# Shaping a minibinder against a DUF1232 protein

The target is a DUF1232 domain-containing protein from Planctomycetota.

Target sequence, possibly a single domain: MNIASFPKNFQNFDRSDADKVLANAAAIQRKASFGPLREFAAIIPNLISMISDYLSGRYSRVPWATIAMSSAALLYVLVPLDACPDVIPVAGLLDDAAVLSFVWAAVKSDVETYLRWKAETAKSERN

Starting binder sequence: SDEFEEFLSGFSEESLREIDKAAAKLVHTYSEEKLEKALETAQEELEEIEESGDDDDATRRFVELQIFFLAFMIEKMEELKAQ

All structures and effects on binding here are computed predictions, not measurements.

## Binder helix 4 and its neighbours

Problem: In the starting binder, S15 hydrogen-bonds to target A106 and S109, and A38 touches target L93. Binder R61 pairs with target D17, bonds to the N9 backbone and lies against F13 and L75, while binder F69 meets target L94, A98, V99 and F102. What do S15I, A38Y, R61M and F69Y do together?

Solution: This mutant is predicted to bind far worse. It cannot be placed reliably on the target, so contacts cannot reveal which change is responsible. The start remains the incumbent, meaning the best design so far, on which each mutant is built.

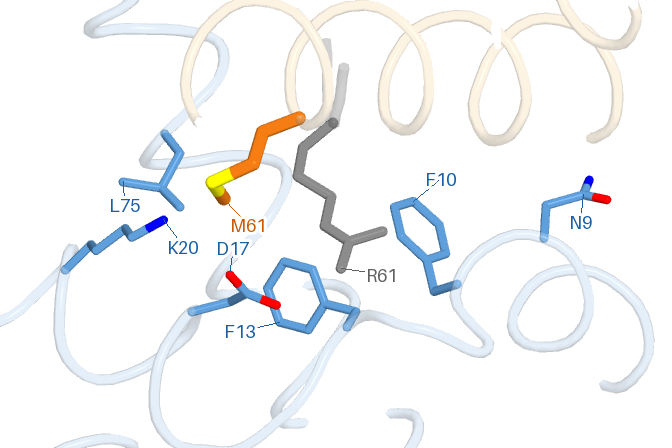
Binder change R61M near target N9, F13, D17 and L75, with the old side chain gray, the new one orange and target residues blue. The close-ups each come from a single predicted structure, whose polar contacts are dashed; the discussion ignores those that don't recur across predictions.

Problem: Binder I74, in helix 4, rests against target M1. How does the more polar I74Q fare?

Solution: Predicted affinity is about the same. The glutamine touches target N2 instead, suggesting that the hydrophobic contact at the target's tip matters little. The incumbent stays.

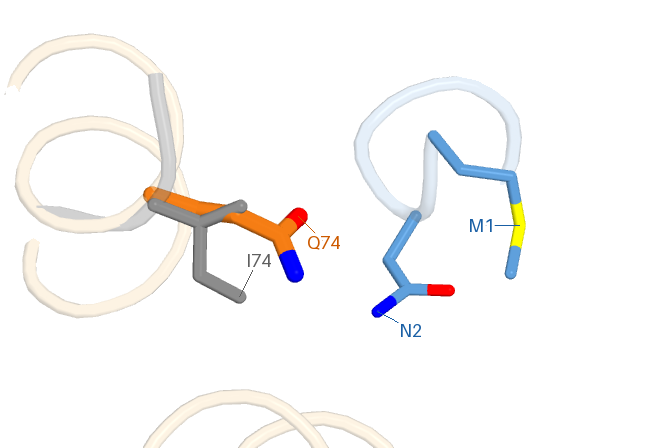
Binder change I74Q beside target M1 and N2.

Problem: On binder helix 4, F62 contacts target Y76, V79, I88 and A91, and Q66 contacts target Y76, V90 and L94. What follows from F62S with Q66L?

Solution: Computed binding goes up, and both changes enter the incumbent. Binder S62 touches target Y76 and L81 and hydrogen-bonds to the V79 backbone, while binder L66 sits among target L81, V90 and L94. Leucine probably suits that oily patch better than an amide, and serine may let the target loop approach, but neither change is tested alone.

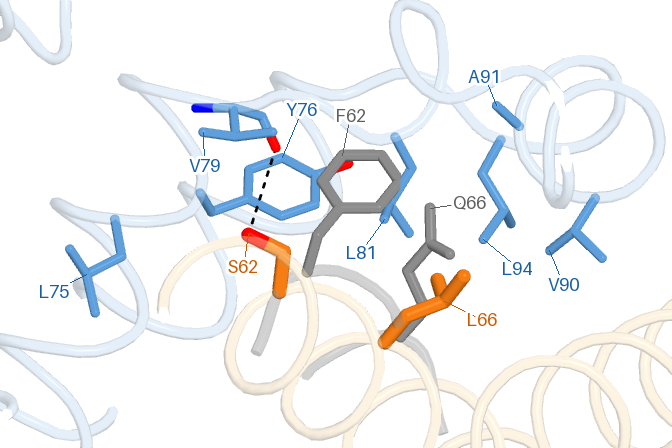
Binder changes F62S and Q66L among target Y76, V79, L81, V90 and L94.

Problem: Binder E6 touches target Q11, L26 touches target A98, and E50 hydrogen-bonds to target N9. Binder L65 nestles among target A72, Y76, V99 and V103. How do E6L, L26W, E50F and L65I compare?

Solution: The calculation disfavors this mutant, so it is dropped. Binder W26 gains a hydrogen bond to target S101, but F50 cannot keep the one to target N9, and L6 only grazes target Q11. Binder I65 loses target V99 while reaching F10 and M69. The lost bond or isoleucine's branching near the helical backbone could be costly, though the effects are entangled.

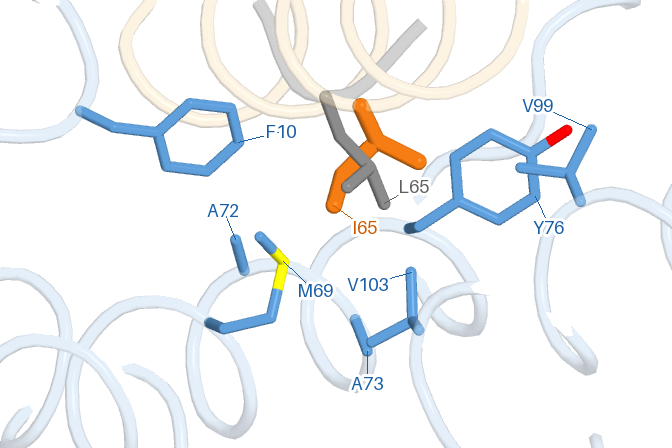
Binder change L65I with target F10, M69, A72, Y76, V99 and V103.

## Around target F6 and F102

Problem: Binder E3, in helix 1, touches target K8 and makes a backbone hydrogen bond with Q11. Binder E18, in helix 2, lies against target A105. What happens when E3D and E18G shorten both?

Solution: Computed binding hardly moves, and the incumbent stands. Binder D3 contacts target F6 and K8, while G18 scarcely reaches target A105. Neither glutamate seems essential.

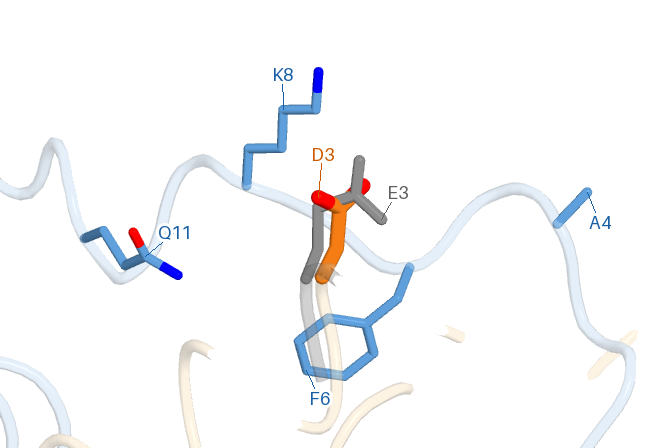
Binder change E3D near target F6, K8 and Q11.

Problem: Binder F69, in helix 4, now meets target L94, V99 and F102. What does F69Y do by itself?

Solution: The mutant is predicted to bind better and becomes the incumbent. Tyrosine keeps target V99 and F102, loses L94 and shows no new hydrogen bond to the target, so the contacts do not explain the gain. The first mutant also carried this change, a reminder that a group's result is no verdict on each member.

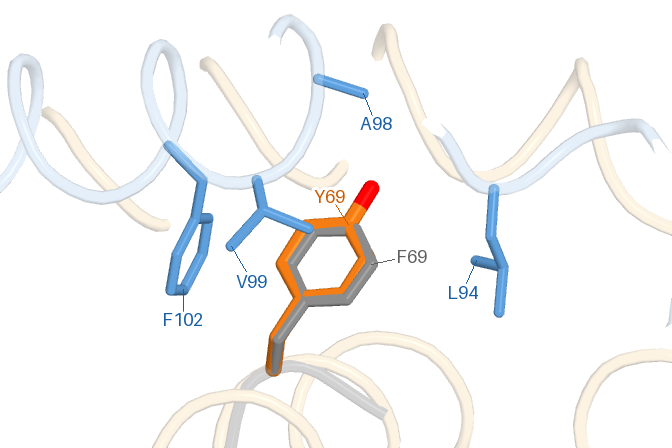
Binder change F69Y beside target L94, A98, V99 and F102.

Problem: Binder F7 contacts target F10, A65, A68 and M69. Binder E18 touches target A105, I19 touches target F102, A105 and A106, and A42, in helix 3, has no stable partner. What comes of F7M, E18N, I19M and A42F?

Solution: Predicted affinity is higher, and all four changes are carried forward. Binder M7 lies against target F6, F10 and Q11, N18 keeps target A105, and M19 keeps target F102 and A106. Binder F42 now reaches target L81, V87, V90 and L94. Filling that hydrophobic patch is a plausible explanation, although A42F is not isolated from its companions.

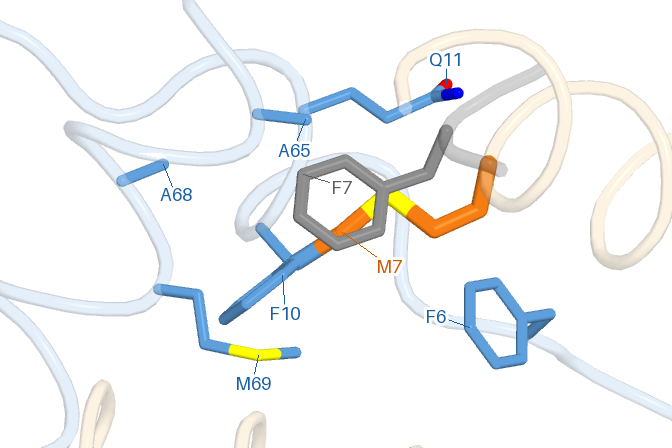
Binder change F7M among target F6, F10, Q11, A65 and M69.

## Around target D86, D17 and K20

Problem: Binder A22, in helix 2, just brushes target F102 and A105. Binder E45, in helix 3, touches target C84 and V87, close to the likewise negative D86. What is the effect of A22E with E45R?

Solution: The calculation has no clear preference, so neither is kept. Binder E22 hydrogen-bonds to target S101, and R45 forms a salt bridge with target D86. Such pairs look attractive, but charged groups must shed water to form them, which may cancel the benefit.

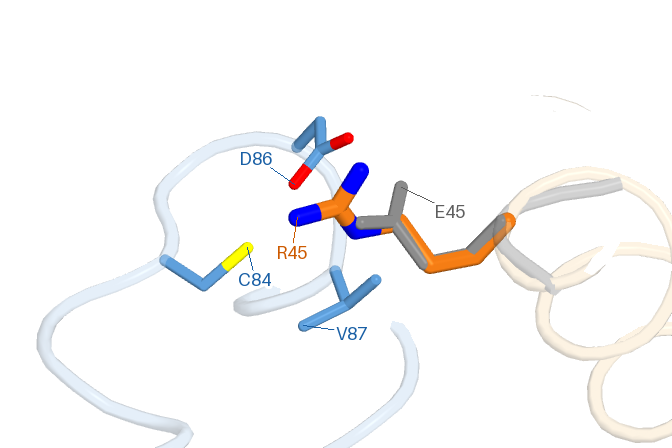
Binder change E45R beside target C84, D86 and V87.

Problem: Binder T41, in helix 3, touches target V87 and V90. Binder R61 still pairs with target D17, bonds to the N9 backbone and leans on F13 and L75. How do T41E and R61I fare?

Solution: Predicted affinity is roughly unchanged, leaving the incumbent in place. Binder E41 keeps target V90. Binder I61 gives up the polar bonds but contacts target F13, D17, A72 and L75, while binder R60 takes over the salt bridge. That substitute and the nonpolar contacts may offset the loss.

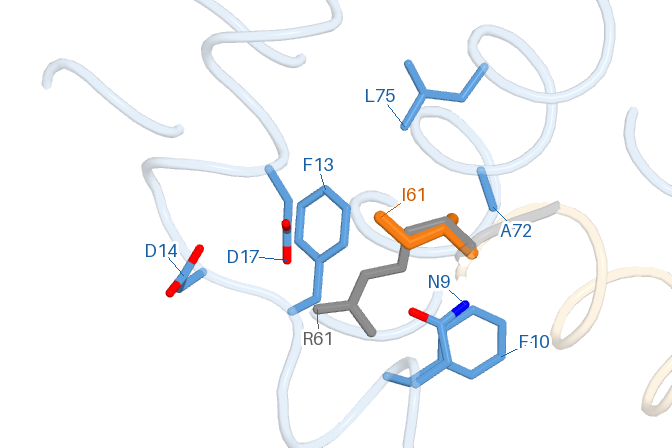
Binder change R61I with target N9, F13, D17, A72 and L75.

Problem: Binder D57, in the loop before helix 4, makes no lasting target contact. What does removing its charge with D57S do?

Solution: The mutant is predicted to bind about as well and is not adopted. The serine hydrogen-bonds to target K20, but binder Q43 and E50 lose their bonds to target S5 and N9, perhaps an even trade.

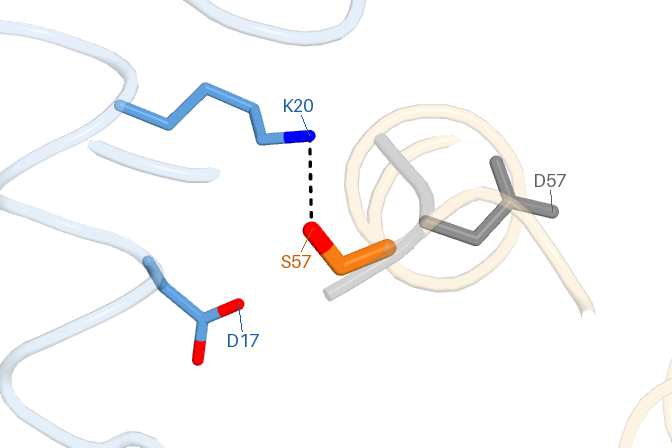
Binder change D57S near target D17 and K20.

## The target surface from Y76 to A105

Problem: Binder K34, in helix 3, lies against target L93, and Y69 against target V99 and F102. Where do K34L and Y69V lead?

Solution: Computed binding stays level, and the incumbent holds. Binder L34 only skims target L93, and V69 retains just target F102. Meanwhile binder L65 picks up target V99 and Y30 picks up target L94, so other residues may compensate for the missing ring.

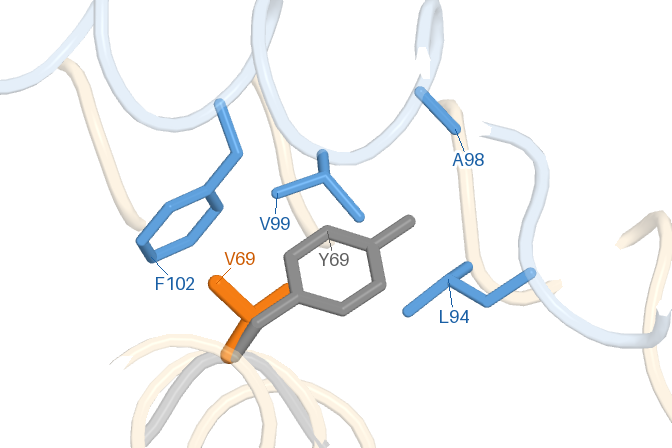
Binder change Y69V with target L94, A98, V99 and F102.

Problem: Binder E48, in helix 3, sits near the like charge of target D86, and L66 contacts target Y76, L81, L94 and V99. What about E48S with L66I?

Solution: The pair is neither favored nor disfavored by the calculation and is set aside. Binder S48 has no consistent partner, while I66 keeps all the leucine's contacts except target L81. Isoleucine appears tolerable here, and again relieving repulsion near target D86 brings no evident benefit.

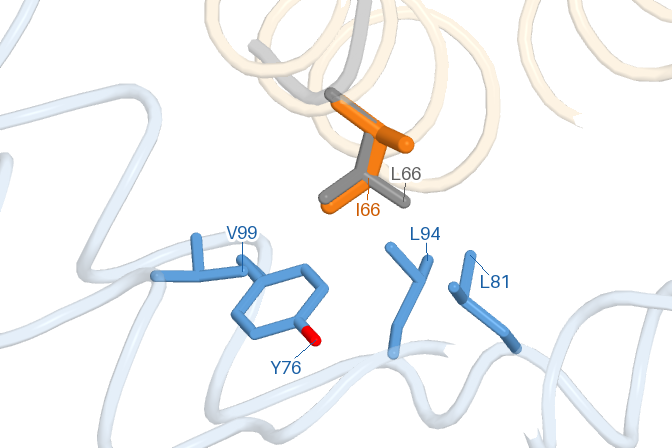
Binder change L66I among target Y76, L81, L94 and V99.

Problem: Binder A22 lightly touches target F102 and A105, and loop residue D55 has no regular contact. What happens with the bulkier A22Y and D55Y?

Solution: Little changes in predicted affinity, so the incumbent remains. Binder Y22 hydrogen-bonds to the target A98 backbone and lies along S101, F102 and A105, while binder Y55 grazes target A83. The added contacts leave the flat result unexplained.

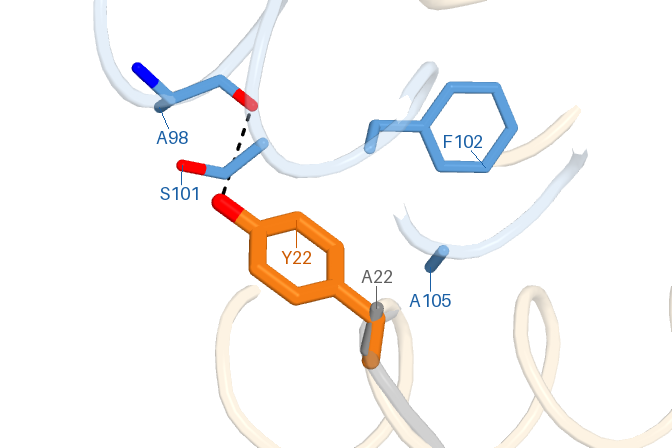
Binder change A22Y beside target A98, S101, F102 and A105.

Problem: Binder E6 touches target Q11, K34 touches target L93, and T59 brushes target V79 and L81. Binder R61 has its polar bonds to target N9 and D17. How do E6K, K34R, T59I and R61I compare?

Solution: Computed binding is much as before, and none is retained. Binder K6 and R34 keep their predecessors' partners, I59 makes faint contact with target V79, and I61 meets target D17, A72 and L75. Once more, arginine at binder position 61 seems replaceable.

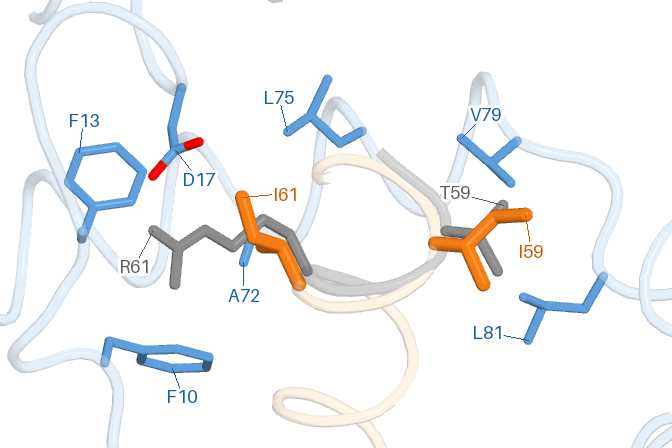
Binder changes R61I and T59I near target D17, A72, L75, V79 and L81.

Problem: In binder helix 4, Y69 contacts target V99 and F102, and F72 also leans on target F102. What do Y69R and F72Y bring?

Solution: Predicted affinity is lower, and the mutant is discarded. Binder R69 hydrogen-bonds to the target L93 backbone and touches A98, V99 and F102, while binder Y72 keeps target F102. Elsewhere, contacts from binder L26, K34 and T41 to target A98, L93 and V90 disappear. A charge in this nonpolar patch may be costly, though the added hydroxyl could also contribute.

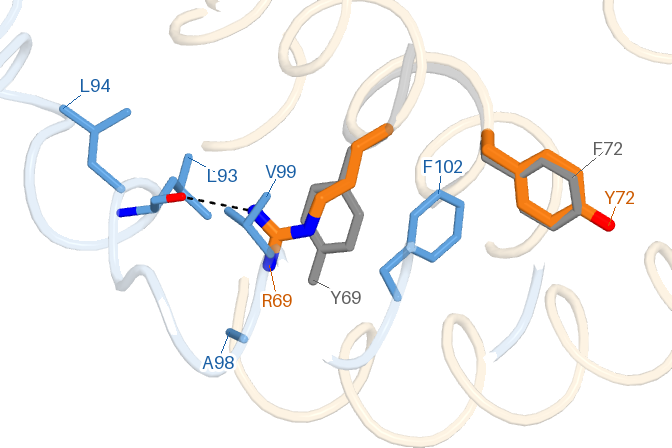
Binder changes Y69R and F72Y with target L93, A98, V99 and F102.

Problem: Binder T59, early in helix 4, hardly reaches target V79 and L81. What does T59I do alone?

Solution: The calculation rates it about equal to the incumbent, which stays. Isoleucine settles against target V79, while binder Q43 loses its bond to the target S5 backbone. Extra hydrophobic contact here seems to offer little net gain.

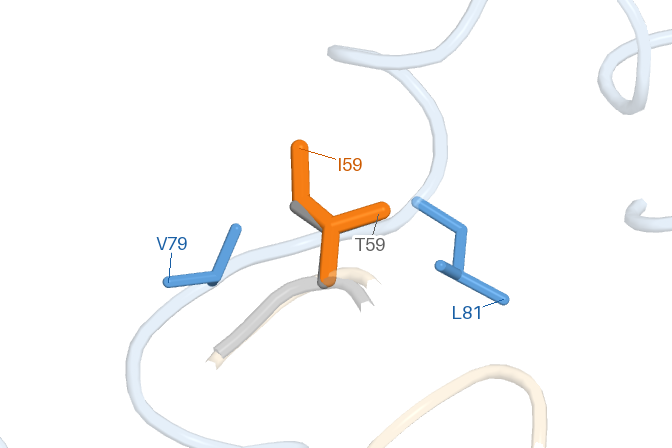
Binder change T59I beside target V79 and L81.

Problem: Binder A22 skims target F102 and A105, and L65 sits among target M69, A72, A73, Y76 and V103. Binder Y69 meets target V99 and F102, and I74 meets target M1. What results from A22L, L65F, Y69I and I74Y?

Solution: Computed binding goes down, so the incumbent is kept. Binder L22 contacts target S101, F102 and A105, F65 adds target V99, I69 keeps the tyrosine's partners, and Y74 loses target M1. Binder E3, M7 and L26 also let go of target F6, F10 and A98. A larger residue at binder position 65 may shift the fit, but no single change can be blamed.

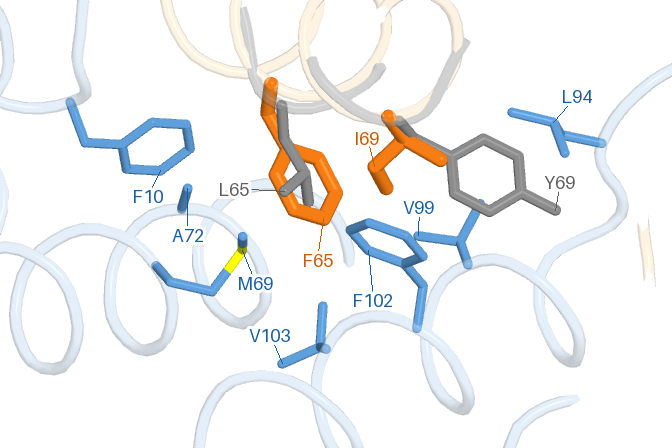
Binder changes L65F and Y69I among target M69, A72, V99, F102 and V103.

## The whole interface

The best design carries F7M, E18N, I19M, A42F, F62S, Q66L and F69Y. It is predicted to bind far better than the start, with a confidently modelled interface.

Final binder sequence: SDEFEEMLSGFSEESLRNMDKAAAKLVHTYSEEKLEKALETFQEELEEIEESGDDDDATRRSVELLIFYLAFMIEKMEELKAQ

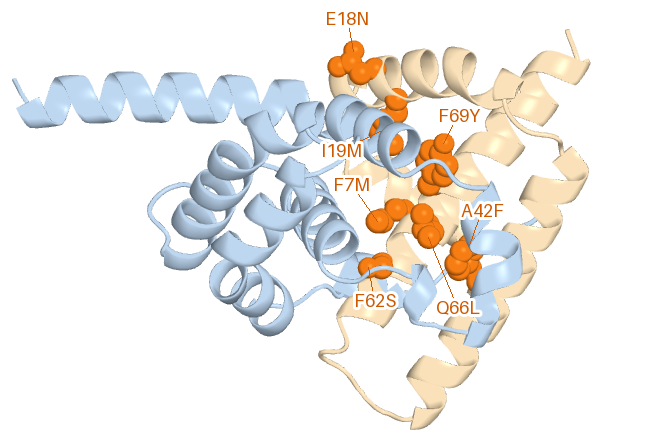
The final complex, with the target pale blue, the binder pale orange and side chains that differ from the start as orange spheres.

The predictions favor a broad hydrophobic face centred on binder helix 4. Binder F42 and L66 share the patch around target L81 and L94, with the small S62 beside target Y76. Binder M7, I67 and F68 gather around target F6, while binder M19, F68, Y69, F72 and M73 surround target F102. Only tyrosine at binder position 69 earns its credit alone, although valine is tolerated there alongside K34L.

The calculations suggest keeping leucine at binder position 65 and avoiding arginine at 69 together with tyrosine at 72, though both cautions rest on combined changes. Mutants with new polar bonds to target K20, D86 or S101 show no predicted gain. What the predictions favor is well-fitted nonpolar and aromatic side chains on the target's hydrophobic patches, with room for variety at the polar edges.